A loop proline, lying between two helical patches and a pair of strands, marks the binding site on the damage-inducible protein DinB from Cytophagales. A 92-residue helical minibinder was varied against this site. All structures and binding effects described here were computed, and none was measured.

Target sequence: MIMNIFNQQYEKVKEARGVLFDFFESIPVADYTKEVVHFGMGSIRNTQAHIINCYLHWIANFALQRALPYLQSEKVSSIDQMKIEFKNIDQYMDEFIKTYGDDVNSPIIHVLDKKGEVSSTPLILFTHVITHEFHHKGQMVSMGRILGNPPPDTDLLRV

Starting binder: MNAKELTKEFRRIAREAVYVVERYRNDSKVFQKKMKKLKKQAKKLRKLVKEEIKHVDEDDRIVLGIVNRQLKQLILYIKVQMEKVKEAAKAQ

The two are predicted to dock like this:
């Protein structure tokens, strides 16, 4: 099977996400949802839901035109349920990469209303969602540390 | 036209539509002529995509489903842009 650059990069993103999920499974159950006062999305769970919604917005709804509802974090009751949500995102990423991965500069167009036309490219959309995830990965690592849980190395390249 | 050829043709029309908006928005006559041609091409292509979906494997069906939905957006984009340029020309 021939894997394009988007496939290769996304596989590495998923590996780092896996390390982070192992970390979340190792911390007290209450800490996954515990509010970190005045920080970002408020909790680790909320931050993961925010990441999911970025993928849903730009990949599933914008690029793939699926018109899916966004995730409400309070309806995700466990880490295992959040893993299922990320597996759903992986399916949309597979569809996106299959459709757009061989011409990363082709236009993707979405008409929001009669006046709100947005044009982007596969390169910009892919780059946005993976860097957005890594931005919030840093916040979740910090939330874990603030709550007294030493995080592992979650970088893309790990020693 | 197979799934790869249909997808490539969609990308060509989309690129041309974006280019026409960038280059010809202040020349209503040329803009309208070019956009009418692209809209016709996009509608014809969408009919071909809808038919080919019936005859391809699952992987190609997924891709052509996305291309079909994106062609709907492209046709709408062209219509909206044509109206905007027409209104701007009347405001002179």
């Amino acid at each position: 099977m021939i894997m394009n650059i988007f496939n290769q990069q996304y596989e590495k993103v998923k590996e780092a996400r896996g390390v982070l999920f192992d970390f979340f499974e190792s911390i007290p159950v209450a800490d996954y949802t515990k509010e970190v006062v005045h920080f970002g999305m408020g909790s680790i769970r909320n931050t993961q839901a925010h990441i999911i919604n970025c993928y849903l917005h730009w990949i599933a709804n914008f690029a793939l035109q699926r018109a899916l509802p966004y995730l409400q974090s309070e309806k995700v009751s466990s880490i295992d349920q959040m893993k299922i949500e990320f597996k759903n995102i992986d399916q949309y990423m597979d569809e996106f990469i299959k459709t757009y991965g061989d011409d990363v500069n082709s236009p993707i167009i979405h008409v929001l209303d009669k006046k709100g036309e947005v044009s982007s490219t596969p390169l910009i959309l892919f780059t946005h969602v993976i860097t957005h995830e890594f931005h919030h990965k840093g916040q979740m690592v910090s939330m874990g540390r603030i709550l007294g849980n030493p995080p592992p190395d979650t970088d893309l390249l790990r020693v | 036209m197979n799934a790869k050829e249909l997808t490539k043709e969609f990308r060509r029309i989309a690129r041309e539509a974006v280019y026409v908006v960038e280059r010809y928005r202040n020349d209503s006559k040329v803009f309208q002529k070019k956009m009418k041609k692209l809209k016709k091409q996009a509608k014809k292509l969408r009919k071909l995509v809808k038919e080919e979906i019936k005859h391809v494997d699952e992987d190609d069906r997924i891709v052509l489903g996305i291309v079909n939905r994106q062609l709907k957006q492209l046709i709408l984009y062209i219509k909206v842009q044509m109206e905007k340029v027409k209104e701007a020309a009347k405001a002179q």

In the starting model, binder helix 1 lay against that proline, P107, and the loop preceding it. Helix 3 ran from target E95 and K98, past L64 and Q65, to V111 and E117. Each mutant was built on the best design so far and compared with it. Changes always refer to binder residues.

## Mutant 1

V18->I + D59->F + I62->F ranked about level with the starting design, which was retained. I18 met target P107 as valine had. In helix 3, F59 replaced a salt bridge to target K98 with nonpolar contact, while F62 kept target E95 and also reached L64. The bridge therefore seemed dispensable, at least alongside these other changes.

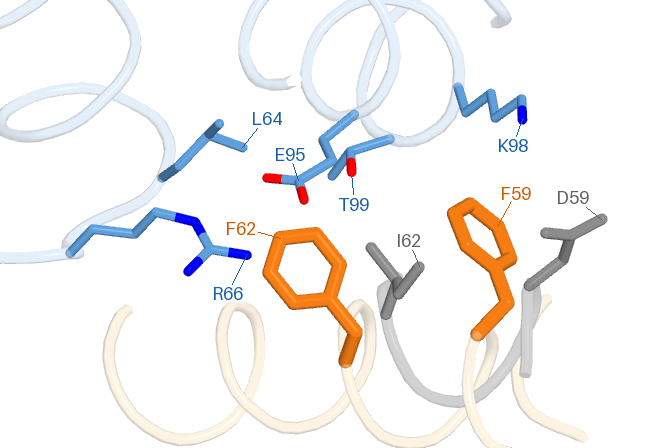
I62->F and D59->F near target L64, E95 and K98, with old side chains gray, new ones orange and target residues blue. Here and below, any dashes link polar atoms that lie close in one sampled model; the text goes by what most predictions agree on, which may be fewer bonds.

## Mutant 2

R15->Y was predicted to boost binding and became the best design so far. In helix 1, arginine had formed a salt bridge with target D103 and rested on S106 and P107. Tyrosine hydrogen-bonded to D103 and the backbone of N105 and S106, lying along the loop as far as P107. A rigid ring with a hydroxyl apparently suited this loop better than a flexible cation, even though binder R11 lost its salt bridge to target D102.

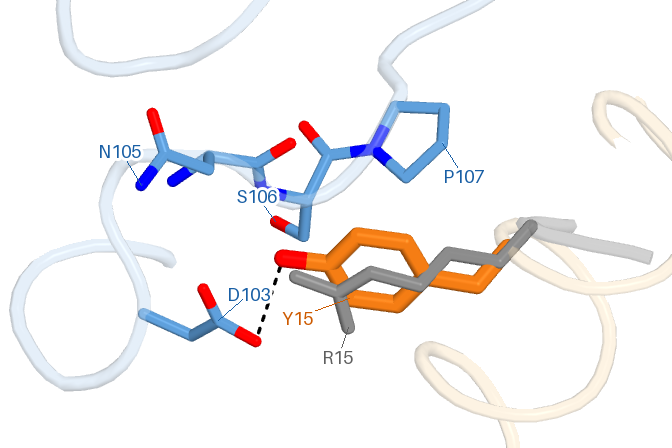
R15->Y beside target D103, N105, S106 and P107.

## Mutant 3

With D59->K, predicted affinity decreased sharply. Aspartate had paired with target K98, whereas lysine found no lasting partner. Since phenylalanine had been tolerated here in mutant 1, repulsion between the lysines is a likelier cause than loss of the bridge alone.

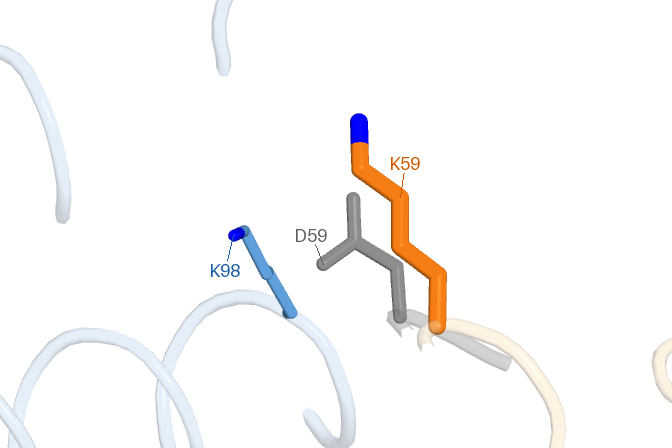
D59->K beside target K98.

## Mutant 4

R11->Y ranked lower. Like arginine, this helix 1 tyrosine hydrogen-bonded to the backbone of target T99 and touched D103 and S106. It also reached target Y100, but binder I66 lost contact with that residue, and binder R69 and Q70 lost backbone hydrogen bonds to target Q65 and F62. The ring may have unsettled helix 3, and it also removed a positive charge near an acidic loop.

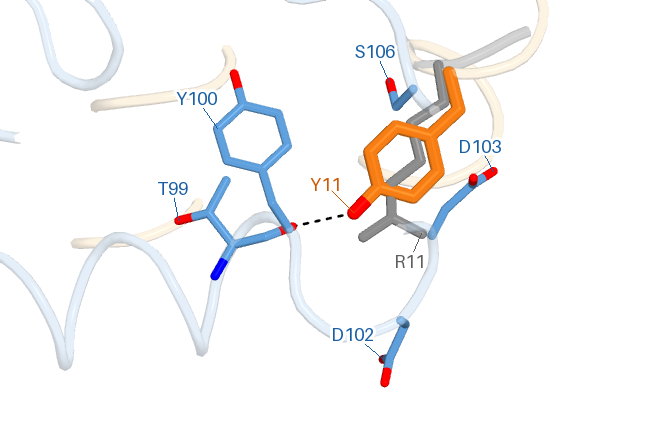
R11->Y among target T99, Y100, D103 and S106.

## Mutant 5

R69->D + L74->E + V80->A came out far behind in the prediction. The mutant could not be placed reliably on the target, so its contacts are unknown. Binder R69 had hydrogen-bonded to the backbone of target L64 and Q65, while L74 and V80 had only grazed I109 and V111. Aspartate cannot donate such bonds, a plausible cost, although none of these helix 3 changes was tested alone.

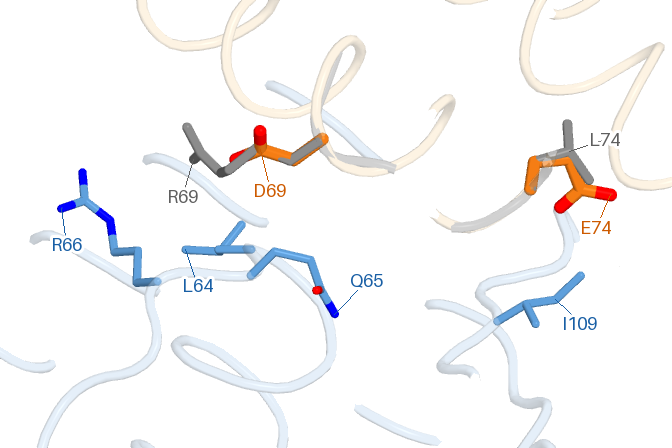
R69->D and L74->E laid onto the earlier design's pose, near target L64, Q65, R66 and I109.

## Mutant 6

Y15->D was expected to be a much weaker binder. Aspartate retained contact with target P107 but lost tyrosine's hold on D103, N105 and S106. Binder R69 and Q70 also shed backbone hydrogen bonds to the target. The short side chain probably could not span the loop, and it brought negative charge toward D103.

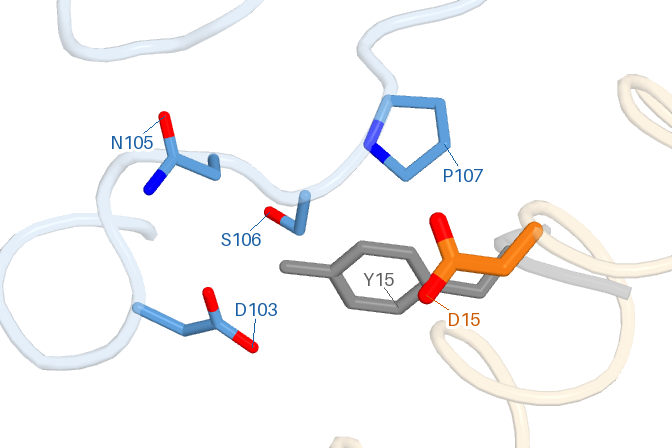
Y15->D beside target D103, N105, S106 and P107.

## Mutant 7

R69->L + Q70->F + Q73->L ranked far lower, and its position on the target was uncertain. The original residues, in the middle of helix 3, had hydrogen-bonded to the target backbone: R69 at L64 and Q65, Q70 at F62 and A63, and Q73 at V111. Hydrocarbon side chains cannot satisfy those exposed polar groups, which may explain their combined effect.

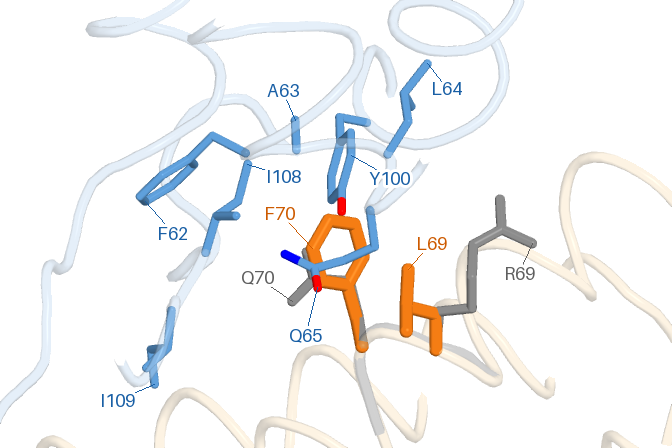
Q70->F and R69->L laid onto the earlier design's pose, near target F62, A63, L64 and Q65.

## Mutant 8

T7->V + Y19->D + Q81->N came out ahead in the prediction and was carried forward with Y15. In helix 1, position 7 only brushed target T99 in either form, and position 19 had no persistent target contact. In helix 3, the shorter N81 gave up glutamine's hydrogen bond to target E117 and scarcely reached it. These contacts do not explain the gain, and no single change can be credited.

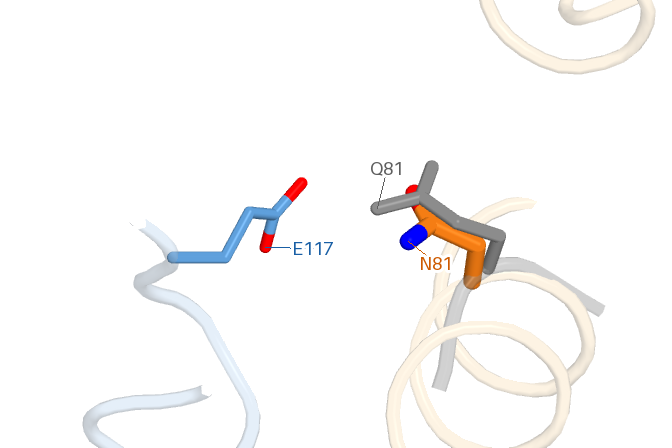
Q81->N beside target E117.

## Mutant 9

K90->A left predicted affinity essentially unchanged and was not kept. Neither lysine nor alanine engaged the target from this end of helix 3.

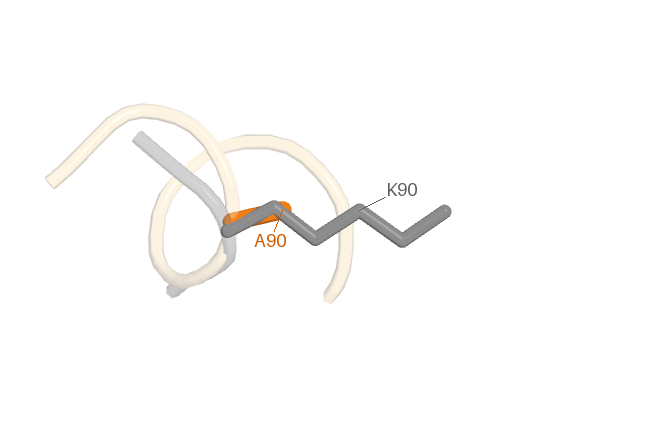
K90->A, with no target residue near enough to show.

## Mutant 10

Y15->W + I62->K + V80->L was predicted to diminish binding greatly. W15 touched only target P107, losing tyrosine's hydrogen bonds to the loop. K62 hardly met target E95, against which isoleucine had rested, and position 80 shifted from target K114 to V111. The loss at position 15 resembled that in mutant 6, suggesting that an aromatic ring alone was insufficient, though the other changes may have contributed.

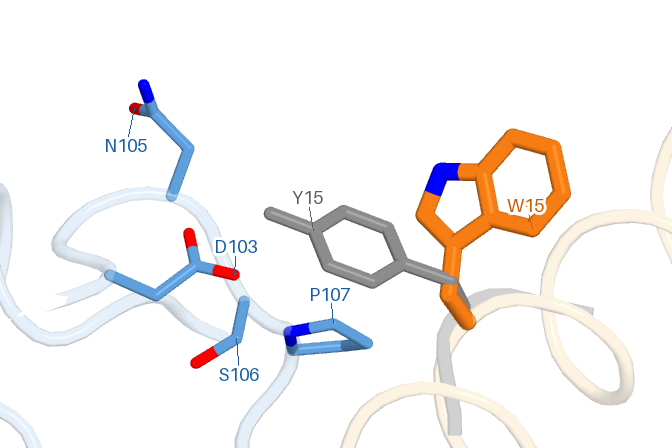
Y15->W beside target D103, N105, S106 and P107.

## Mutant 11

For H55->Y, the ranking stayed about the same, and histidine was retained. This helix 2 position made no sustained contact with the target as either residue.

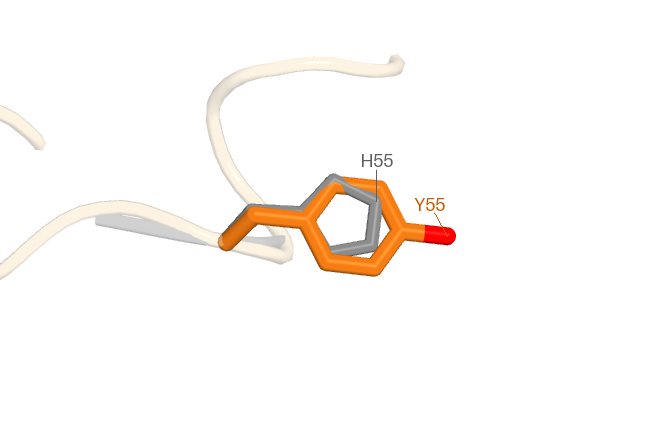
H55->Y, with no target residue within drawing range.

## Mutant 12

L45->V had no clear effect on predicted binding and was set aside. Both side chains, in helix 2, stayed clear of the target. The salt bridge from binder R11 to target D102 reappeared without evident benefit.

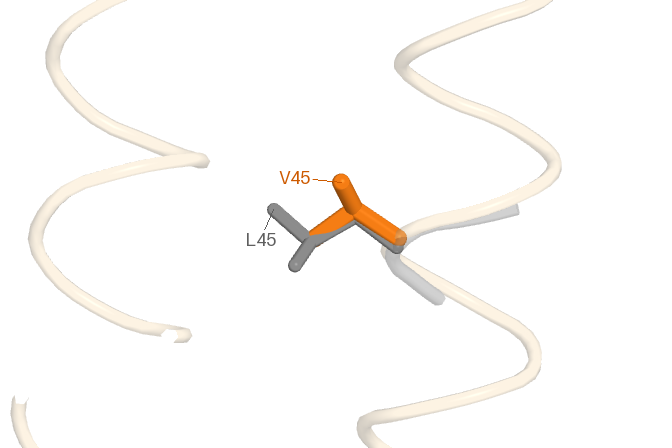
L45->V, with no target residue close enough to draw.

## Mutant 13

Predicted affinity decreased with I66->V + Y77->Q + K84->R, all in helix 3. V66 still sat among target L64, T99 and Y100 but no longer reached E95. Q77 kept target I109 and lost E117. R84 preserved the hydrogen bond to the backbone of target K115, but lost lysine's packing there and its salt bridge to E117. Binder R69 and Q70 also exchanged or lost backbone bonds. Thinner contact along the helix may account for the decline, which cannot be assigned to one change.

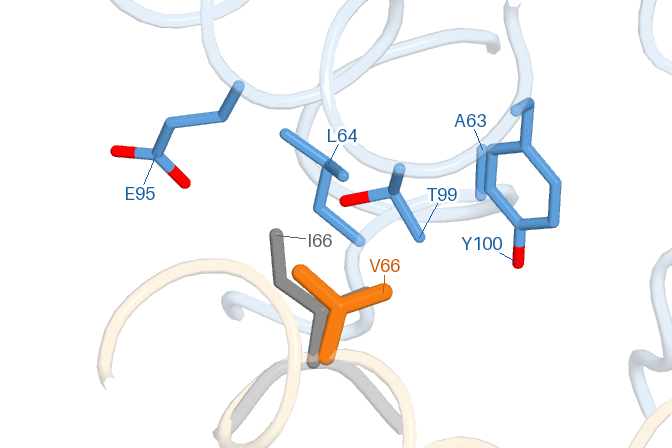
I66->V among target L64, E95, T99 and Y100.

## Mutant 14

Y77->H ranked on a par with the best design so far and was not adopted. Histidine lay against target I109, as tyrosine had, and hydrogen-bonded to E117, while binder K84 lost its salt bridge to that glutamate. One polar contact may have compensated for the other.

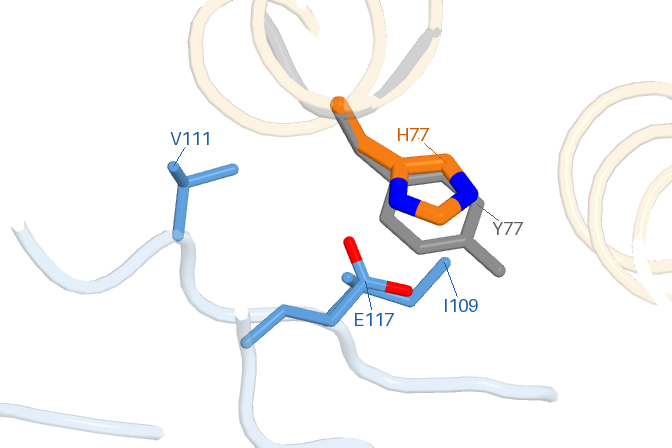
Y77->H near target I109, V111 and E117.

## Mutant 15

K29->P + Q32->N + L76->K came out roughly even in the prediction and was not retained. Positions 29 and 32, in helix 2, had no stable contact with the target before or after. In helix 3, K76 leaned on target V111 as leucine had, presumably through the hydrocarbon part of its side chain.

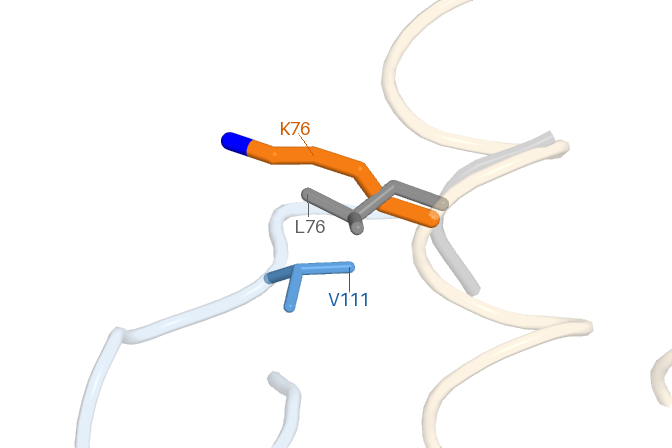
L76->K beside target V111.

## The best design and what the target favors

Mutant 8 was the best design overall. It carried T7->V + R15->Y + Y19->D + Q81->N, ranked higher than the start, and had a confidently predicted interface.

Final binder: MNAKELVKEFRRIAYEAVDVVERYRNDSKVFQKKMKKLKKQAKKLRKLVKEEIKHVDEDDRIVLGIVNRQLKQLILYIKVNMEKVKEAAKAQ

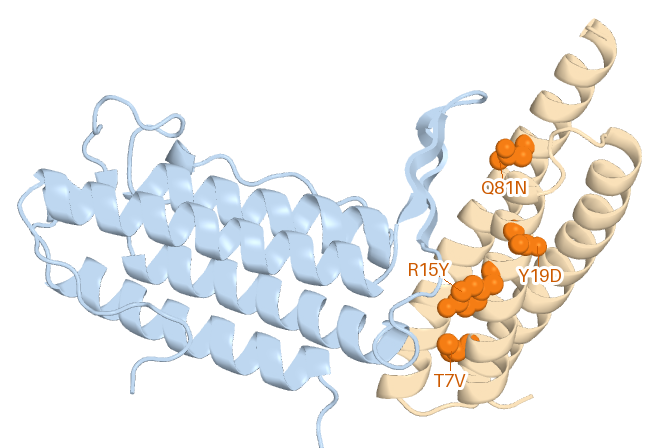
The final complex, with the target pale blue, the binder pale orange and side chains that differ from the start as orange spheres.

On helix 1, the predictions favored tyrosine at position 15, covering the target loop from D103 to P107 and hydrogen-bonding to it. This was the only gain traced to a single change. Arginine was preferred to tyrosine at position 11, and the small nonpolar A14 and V18 completed the contact with P107.

On helix 3, the favored design placed nonpolar I62, V63 and I66 against target L64 and the helix bearing E95, T99 and Y100. The hydrogen-bond donors R69, Q70 and Q73 met exposed target backbone, though their importance was inferred only from combined changes. Farther along, either tyrosine or histidine at position 77 suited target I109 and E117, with binder K84 reaching the K115 backbone. Position 76 appeared to accept leucine or lysine, and the tested helix 2 positions made little difference.

The predictions argued against a positive charge at position 59 facing target K98, an acid at position 15 near target D103, and wholesale hydrophobic replacement of the donors at positions 69, 70 and 73.